Scientist: How does a nanobody grip a site made of exposed strand backbone, greasy side chains and a few charges? The target is an Sm domain-containing protein from Nematocida.

Target sequence: MEQISEFIDCPVSVRTYCGSNYYGTLLAIDQYLNIVLQNATIDSGIKKGFLFVKGSNILLLTLVE

Starting nanobody: QVQLQESGGGLVQAGDSLRLSCTTSGSTFGINVMGWFRQAPGEEREFGASISRGGLISYADSVKGRFTISRDNAKNTVYLQMNSLKAEDTAVYYCAAGSGLIVRDPDDYDYWGQGTQVTVSS

The two are predicted to dock like this:
Amino acid sequence: MEQISEFIDCPVSVRTYCGSNYYGTLLAIDQYLNIVLQNATIDSGIKKGFLFVKGSNILLLTLVE
Amino acid sequence: QVQLQESGGGLVQAGDSLRLSCTTSGSTFGINVMGWFRQAPGEEREFGASISRGGLISYADSVKGRFTISRDNAKNTVYLQMNSLKAEDTAVYYCAAGSGLIVRDPDDYDYWGQGTQVTVSS
């Protein structure tokens, strides 16, 4: 029931099929694996307070450290 | 050392069901995600499904709604329930283990089983 919440508020790394890498705090995830990252850093150095990542674009999601 | 052993493959008719099992032996330290891949002759390994230790599940579009992945952490076993099998599901099915949460690239898995053949005749 609360298995998804186990990873909420944890730092994560995301690699996408488009070749982008994102780093941030996992704020939300839905049943389609769409995620919202808080305080995200994009590979290019761009920072976002919130970043939405479509689940179909996720190649790798992993906890940081 | 971690070793993975698949079982449950076989020859079935289109529309049938099969359940694959993959048992992990050895140390499971650092293992989180477990997944199922498949490989038809002359093709690359294709992602089927993955499940994290905490139950976060991902499916390939080609199997979504027909296949169900589950795990029994007490038995160190992951299962793949395959329903409504089609001829195009014919492949060698491989179990894999790694440290990520959602992992769709075979190169991001650290350990692999030997594979089990699934053949679906029409």
């Amino acid at each position: 029931m609360e298995q998804i919440s186990e990873f909420i508020d944890c730092p994560v790394s995301v690699r996408t099929y488009c070749g982008s890498n994102y780093y941030g705090t996992l704020l939300a995830i839905d049943q389609y694996l769409n995620i919202v990252l808080q305080n995200a850093t994009i590979d290019s150095g761009i920072k976002k307070g919130f970043l939405f990542v479509k689940g179909s674009n996720i190649l790798l999601l992993t906890l940081v450290e | 050392q971690v070793q993975l052993q698949e079982s449950g493959g076989g020859l079935v008719q289109a529309g049938d069901s099969l359940r694959l099992s993959c048992t992990t032996s050895g140390s499971t330290f650092g293992i989180n995600v477990m997944g199922w891949f498949r490989q038809a002759p002359g093709e690359e390994r294709e992602f089927g499904a993955s499940i994290s230790r905490g139950g976060l599940i991902s499916y390939a579009d080609s199997v979504k709604g027909r296949f169900t992945i589950s795990r029994d952490n007490a038995k160190n076993t992951v299962y793949l329930q395959m329903n409504s099998l089609k001829a195009e599901d014919t492949a060698v099915y491989y179990c894999a283990a790694g440290s990520g949460l959602i992992v769709r690239d075979p190169d991001d898995y650290d350990y692999w089983g030997q594979g089990t053949q699934v053949t679906v005749s029409s």

Numbering runs sequentially along each chain, and every swap is in the nanobody.

Colleague: It has to satisfy backbone hydrogen bonds while covering hydrophobic surface. These structures and binding effects are model predictions, so experiments might disagree.

Scientist: Take p.Gly100Ala/p.Asp108Glu in CDR3. Gly100 grazes target Leu61 and Thr62; Asp108 salt-bridges target Arg15 and rests on Leu60. Might this mutant bind more poorly?

Colleague: Yes, far poorer binding is expected. No reliable pose emerges, so there are no contacts to explain it.

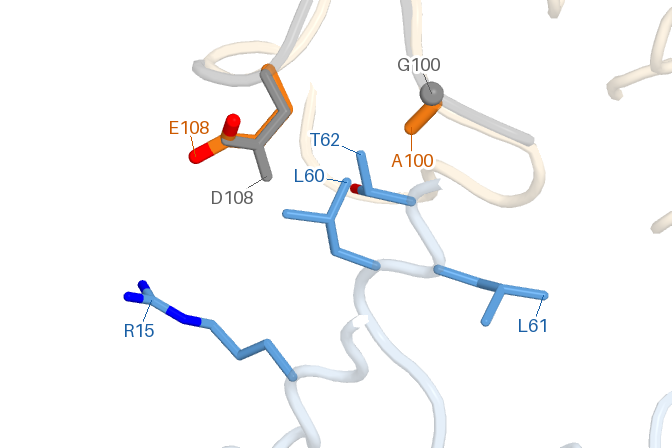
Swaps p.Gly100Ala/p.Asp108Glu beside target Arg15 and Leu60 to Thr62, with old side chains gray, new ones orange and target residues blue. Throughout, dashed lines are the polar contacts of just the one model drawn; only those that persist from model to model count as bonds in the text.

Scientist: In p.Val33Ile/p.Gly54His, CDR1's Val33 has no steady contact, and CDR2's Gly54 skims target Gln3, Glu6 and Phe7. Would that mature affinity?

Colleague: Yes, predicted affinity improves, making this the current lead. His54 lies against target Glu2, Gln3 and Phe7, while Ile33 makes no lasting contact. The ring plausibly fills vacant space, though neither swap is tried alone.

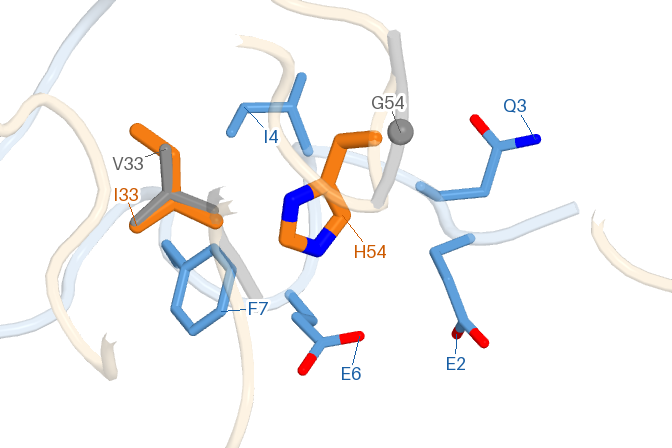
Swaps p.Val33Ile/p.Gly54His, the old binder overlaid on the new pose, with target Glu2, Gln3 and Phe7.

Scientist: Leu56 in CDR2 meets target Ile4, Ile29 and Leu33; Val103 in CDR3 meets target Leu60. Does p.Leu56Val/p.Val103Trp cost us binding?

Colleague: Yes, the predicted loss is large, with no dependable pose. Valine might fall short of its patch, or tryptophan might crowd the strand.

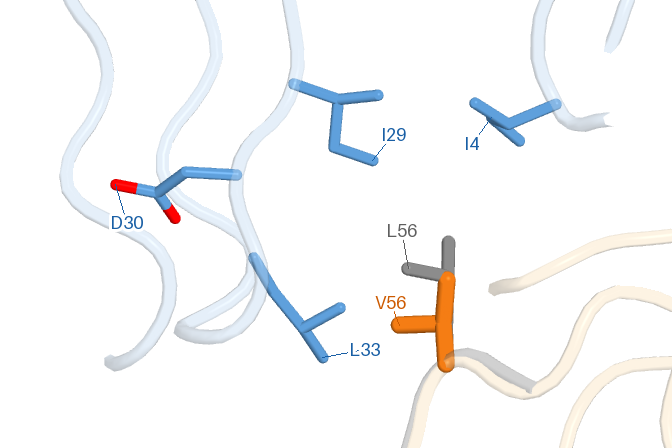
Swap p.Leu56Val, overlaid on the earlier pose, near target Ile4, Ile29 and Leu33.

Scientist: Does p.His54Leu/p.Leu56Tyr, replacing that ring and the same leucine, give the target a stronger partner?

Colleague: No, a weaker one is predicted. Tyr56 keeps leucine's neighbours, but Leu54 holds only target Phe7. Losing target Glu2 and Gln3 may matter, as may tyrosine's bulk.

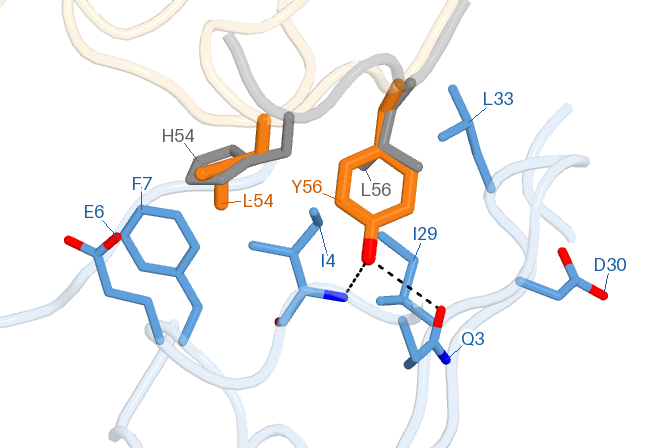
Swaps p.His54Leu/p.Leu56Tyr among target Gln3, Ile4, Phe7 and Leu33.

Scientist: Ile57 only brushes target Leu33. How does p.Ile57Thr fare?

Colleague: About equally in predicted binding, so the current lead stays. Threonine is just as peripheral, which probably makes its polarity unimportant.

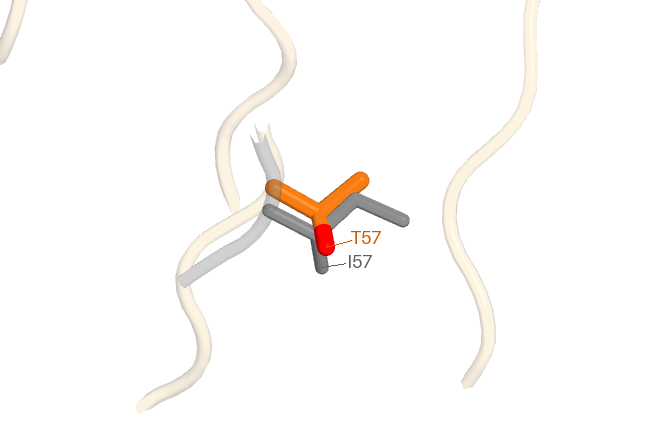
Swap p.Ile57Thr, with no target residue close enough to draw.

Scientist: Arg53 in CDR2 salt-bridges target Glu2 and Glu6, and Gly100 lightly touches the strand. Does p.Arg53Gly/p.Gly100Leu strengthen or weaken binding?

Colleague: It is predicted to weaken it greatly, and no convincing pose forms. Lost charge pairing or crowding at 100 could be responsible.

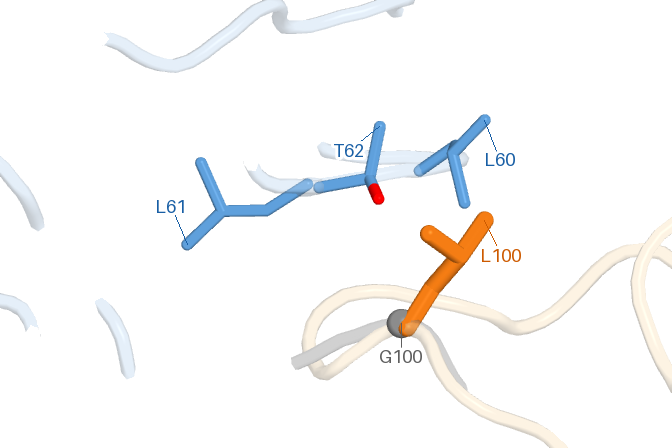
Swap p.Gly100Leu, overlaid on the earlier pose, beside target Leu60, Leu61 and Thr62.

Scientist: Leu101 in CDR3 contacts target Phe7 and Leu61, hydrogen-bonding backbone to backbone with the latter. Might p.Leu101Ile bind more poorly?

Colleague: No, it should bind better, and it becomes the current lead. Ile101 keeps those interactions and adds target Thr62 and Leu63. Beta-branched side chains favor extended backbone, which may suit this strand pairing.

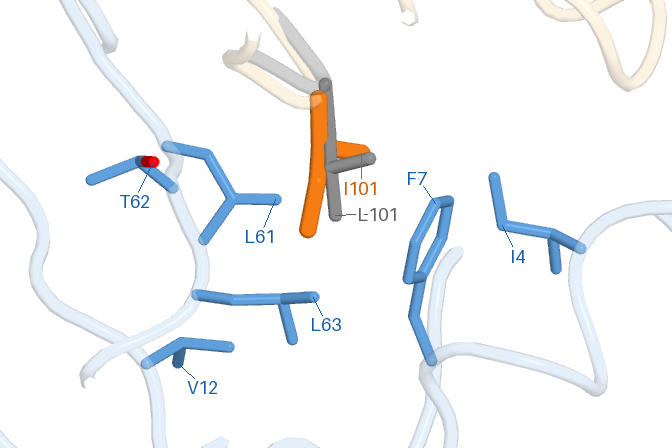
Swap p.Leu101Ile against target Phe7, Leu61, Thr62 and Leu63.

Scientist: Would p.Gly100Ala alone, where glycine grazes target Leu61 and Thr62, mature affinity?

Colleague: No, predicted affinity erodes sharply. Ala100 presses on target Thr62. Perhaps this version of the loop accommodates the methyl badly, but that contact hardly explains so large a drop.

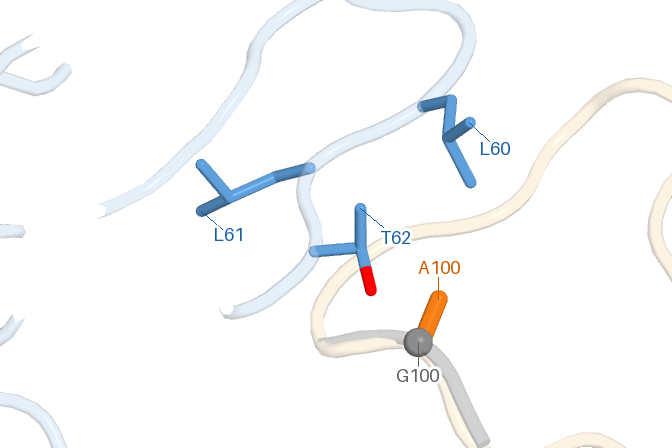
Swap p.Gly100Ala beside target Leu60, Leu61 and Thr62.

Scientist: Asp108 still pairs with target Arg15. With Ile101 in place, does p.Gly100Ala/p.Asp108Glu cost us anything?

Colleague: Yes, much of the predicted binding goes, and the pose is unresolved. Glutamate apparently cannot compensate for alanine here.

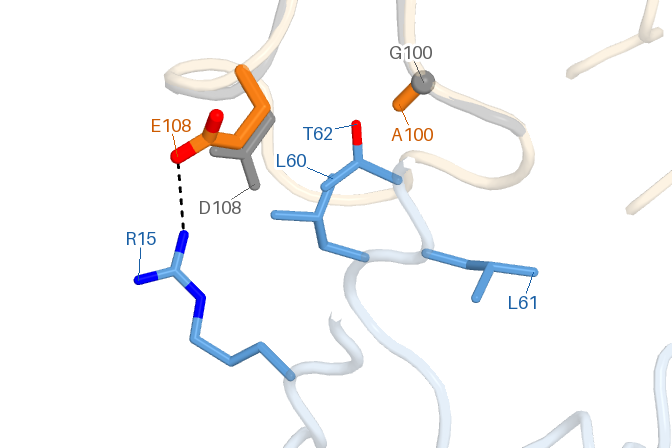
Swaps p.Gly100Ala/p.Asp108Glu near target Arg15, Leu60 and Thr62.

Scientist: And p.Gly100Ala/p.Val103Asn/p.Asp108Glu, which also replaces the valine lying on target Leu60? Is that a stronger partner?

Colleague: Yes, a stronger one is predicted, and the current lead now carries all three. Ala100 only skims the strand; Asn103 and Glu108 rest on target Leu60, and 108 loses its salt bridge. Asn103 is the sole difference from the previous mutant, so it rescues this combination. The contacts don't show why; the loop may settle differently.

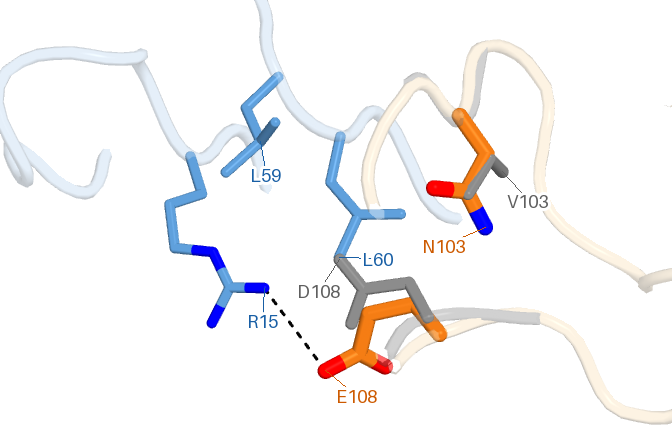
Swaps p.Val103Asn/p.Asp108Glu with target Arg15, Leu59 and Leu60.

Scientist: Ile101 now touches target Phe7, Leu61 and Leu63, and Asp105 in CDR3 touches target Leu59. How does p.Ile101Trp/p.Asp105Ile fare?

Colleague: Far worse, by prediction. Trp101 additionally reaches target Val12 and Leu26, Ile105 reaches target Arg15, and binder Arg104 gains a hydrogen bond to target Tyr17. But Arg53 loses its bridge to target Glu6, and His54 loses target Gln3, including a hydrogen bond to its backbone. Extra bulk may lever CDR2 away.

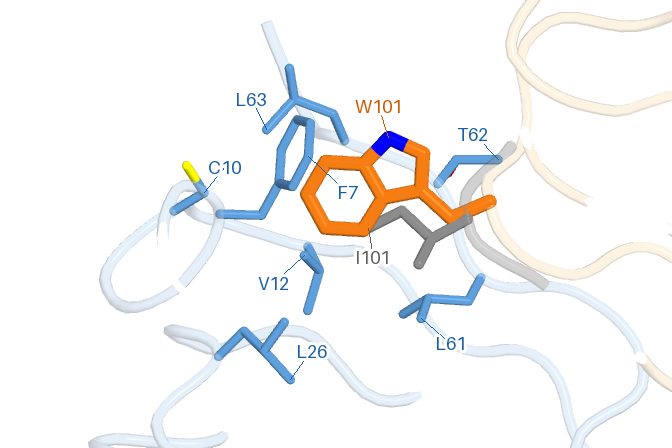
Swap p.Ile101Trp among target Phe7, Val12, Leu26 and Leu63.

Scientist: Ile102 sits against target Leu33, Ile58 and Leu61, bonding to Leu61's backbone. Does p.Ile102Leu strengthen or weaken binding?

Colleague: It is predicted to weaken it. The backbone bond survives, but packing against target Leu61 goes, as does His54's bond to target Gln3. With size unchanged, shape is the likely cause.

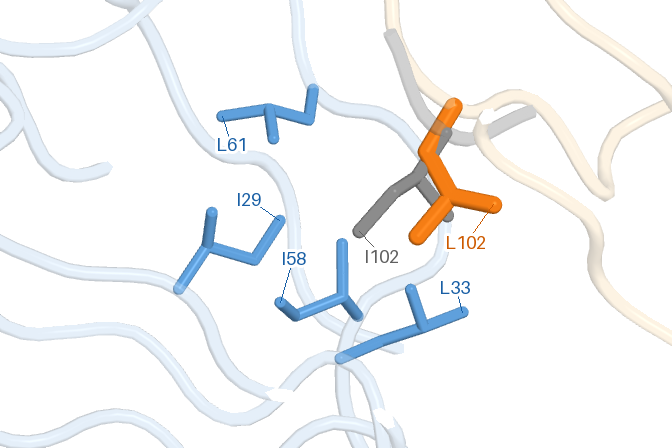
Swap p.Ile102Leu near target Leu33, Ile58 and Leu61.

Scientist: Consider p.Asn32Tyr/p.Ile102Val/p.Glu108Asn. Asn32 in CDR1 touches target Phe7, Ile102 fills that hydrophobic patch, and Glu108 meets target Leu60. Might it bind more poorly?

Colleague: Yes, poorer binding is expected. Val102 and Asn108 keep their partners and binder Arg104 gains packing on target Leu59, but Tyr32 leaves Phe7 and His54's bond to target Gln3 disappears. Those losses may outweigh the gain.

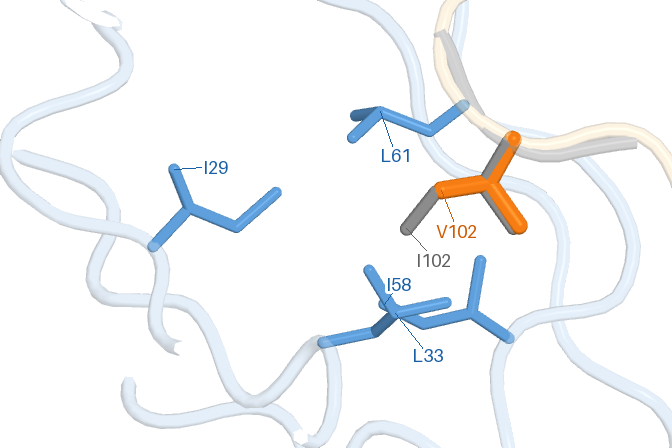
Swap p.Ile102Val near target Leu33, Ile58 and Leu61.

Scientist: Would p.Arg53Lys mature affinity, given arginine's bridges to target Glu2 and Glu6?

Colleague: No, predicted affinity stays flat, and we keep arginine. Lys53 scarcely reaches target Glu6, so those particular bridges seem dispensable, at least while a positive charge remains nearby.

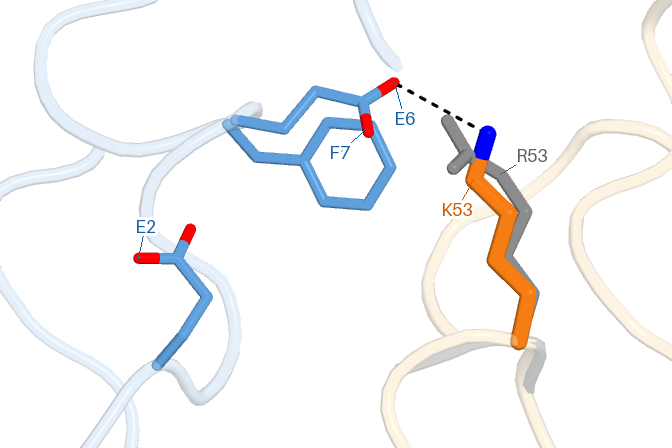
Swap p.Arg53Lys with target Glu2, Glu6 and Phe7.

Scientist: Ser58 in CDR2 grazes target Leu33, and Asp105 leans on target Leu59. Does p.Ser58Asp/p.Asp105Tyr cost us binding?

Colleague: Yes, a large loss is predicted. Tyr105 stays on Leu59, Asp58 moves against Leu33, and His54's bond to target Gln3 breaks. A carboxylate against leucine could be costly, as could removing the charge at 105.

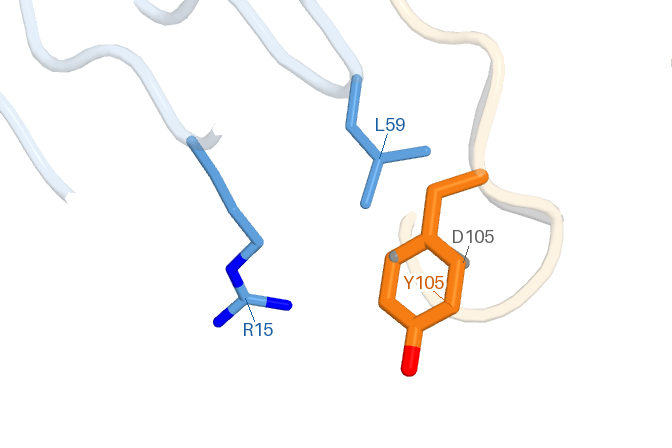
Swap p.Asp105Tyr beside target Arg15 and Leu59.

Scientist: Ala100 skims target Leu60 to Thr62, Ile102 fills its patch, and Asp105 touches target Leu59. Is p.Ala100Phe/p.Ile102Val/p.Asp105Gly a stronger partner?

Colleague: No, it is predicted to be much weaker. Phe100 covers target Leu60 and Thr62, Ile101 gains Thr62, Val102 keeps its neighbours, and Gly105 nearly lets go of Leu59. Crowding or a looser loop might explain it.

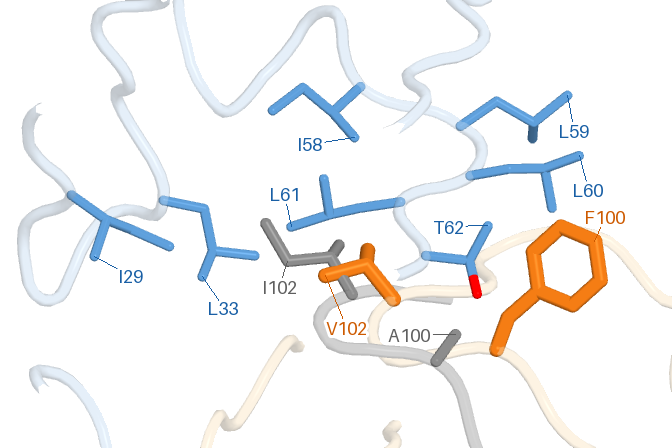
Swaps p.Ala100Phe/p.Ile102Val beside target Leu33 and Ile58 to Thr62.

Scientist: Leu56 now contacts target Ile4 and Leu33, with Asp105 still on target Leu59. How does p.Leu56Ile/p.Asp105Ala fare?

Colleague: It fares worse in predicted binding. Ala105 retains Leu59, but Ile56 leaves Leu33 for target Met1 and Phe7, keeping Ile4, which His54 loses. CDR2 may be shifting, though the lost charge could also count.

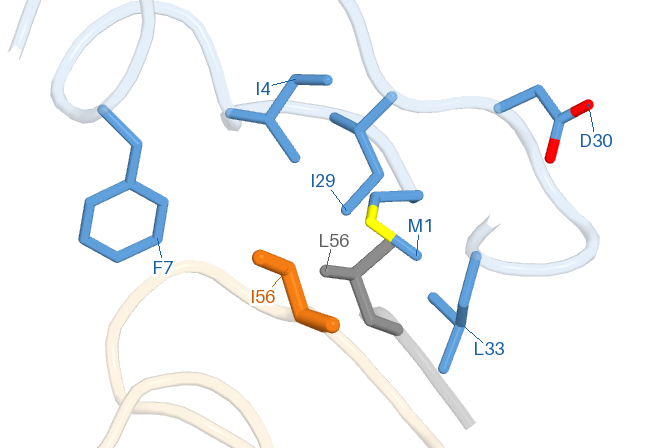
Swap p.Leu56Ile among target Met1, Ile4, Phe7 and Leu33.

Scientist: In p.Asn32Ser/p.Ala100Leu/p.Arg104Asp, Asn32 touches target Phe7 and Ala100 skims the strand. Arg104 lies on target Tyr17 and hydrogen-bonds to the backbone of target Gly55, Ile58 and Leu59. Does this strengthen or weaken binding?

Colleague: It is predicted to weaken it severely, leaving no credible pose. Aspartate's side chain cannot donate hydrogen bonds to carbonyls as arginine's does, but the other swaps may contribute.

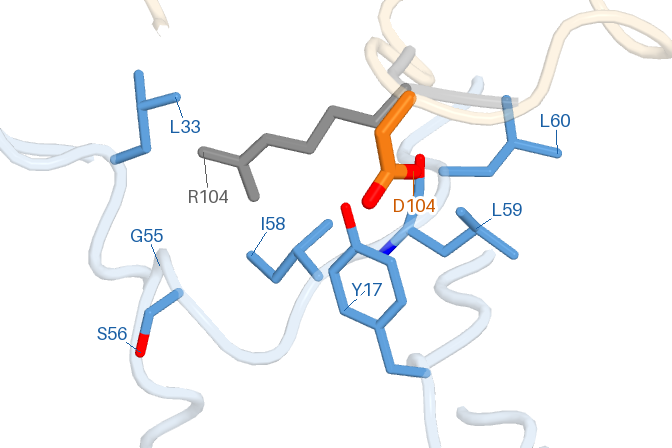
Swap p.Arg104Asp, overlaid on the earlier pose, near target Tyr17, Gly55, Ile58 and Leu59.

Scientist: Which design comes out best?

Colleague: The one carrying p.Val33Ile/p.Gly54His/p.Gly100Ala/p.Leu101Ile/p.Val103Asn/p.Asp108Glu. It is predicted to bind far better than the start, with a confidently modelled interface.

Final nanobody: QVQLQESGGGLVQAGDSLRLSCTTSGSTFGINIMGWFRQAPGEEREFGASISRHGLISYADSVKGRFTISRDNAKNTVYLQMNSLKAEDTAVYYCAAGSAIINRDPDEYDYWGQGTQVTVSS

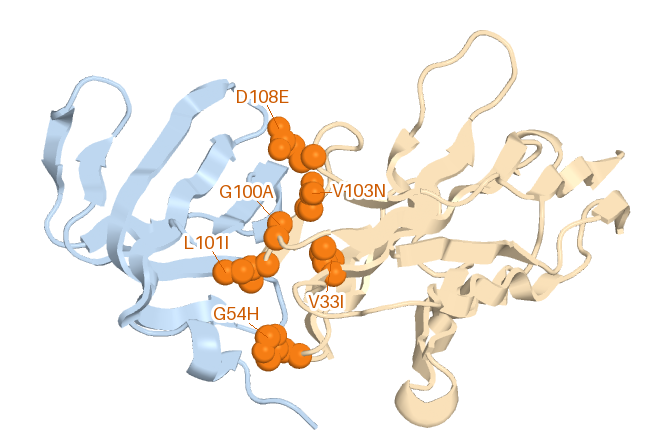
The final complex, target pale blue and binder pale orange, with side chains that differ from the start as orange spheres.

Scientist: What does this target want from a binder?

Colleague: The predictions favor CDR3 paired with the target's strand, with backbone bonds from Ile101 and Ile102 to target Leu61, and from Arg104 to target Leu59. Isoleucine beats leucine at both 101 and 102, and Arg104 also bonds to the backbone of target Gly55 and Ile58.

In CDR2, they favor His54, which hydrogen-bonds to target Gln3 and Glu6, and Leu56 against target Ile4 and Leu33. Arginine or lysine serves at 53, and 57 tolerates threonine. CDR1's Asn32 helps cover target Phe7.

They favor a small residue at 100, with alanine succeeding only alongside Asn103 and Glu108. Bulk at 100 or 101 and replacements of Leu56, Arg104 or Asp105 look best avoided, though that evidence comes from combined swaps. Above all, they disfavor gaining contacts in one loop at the expense of the other's grip.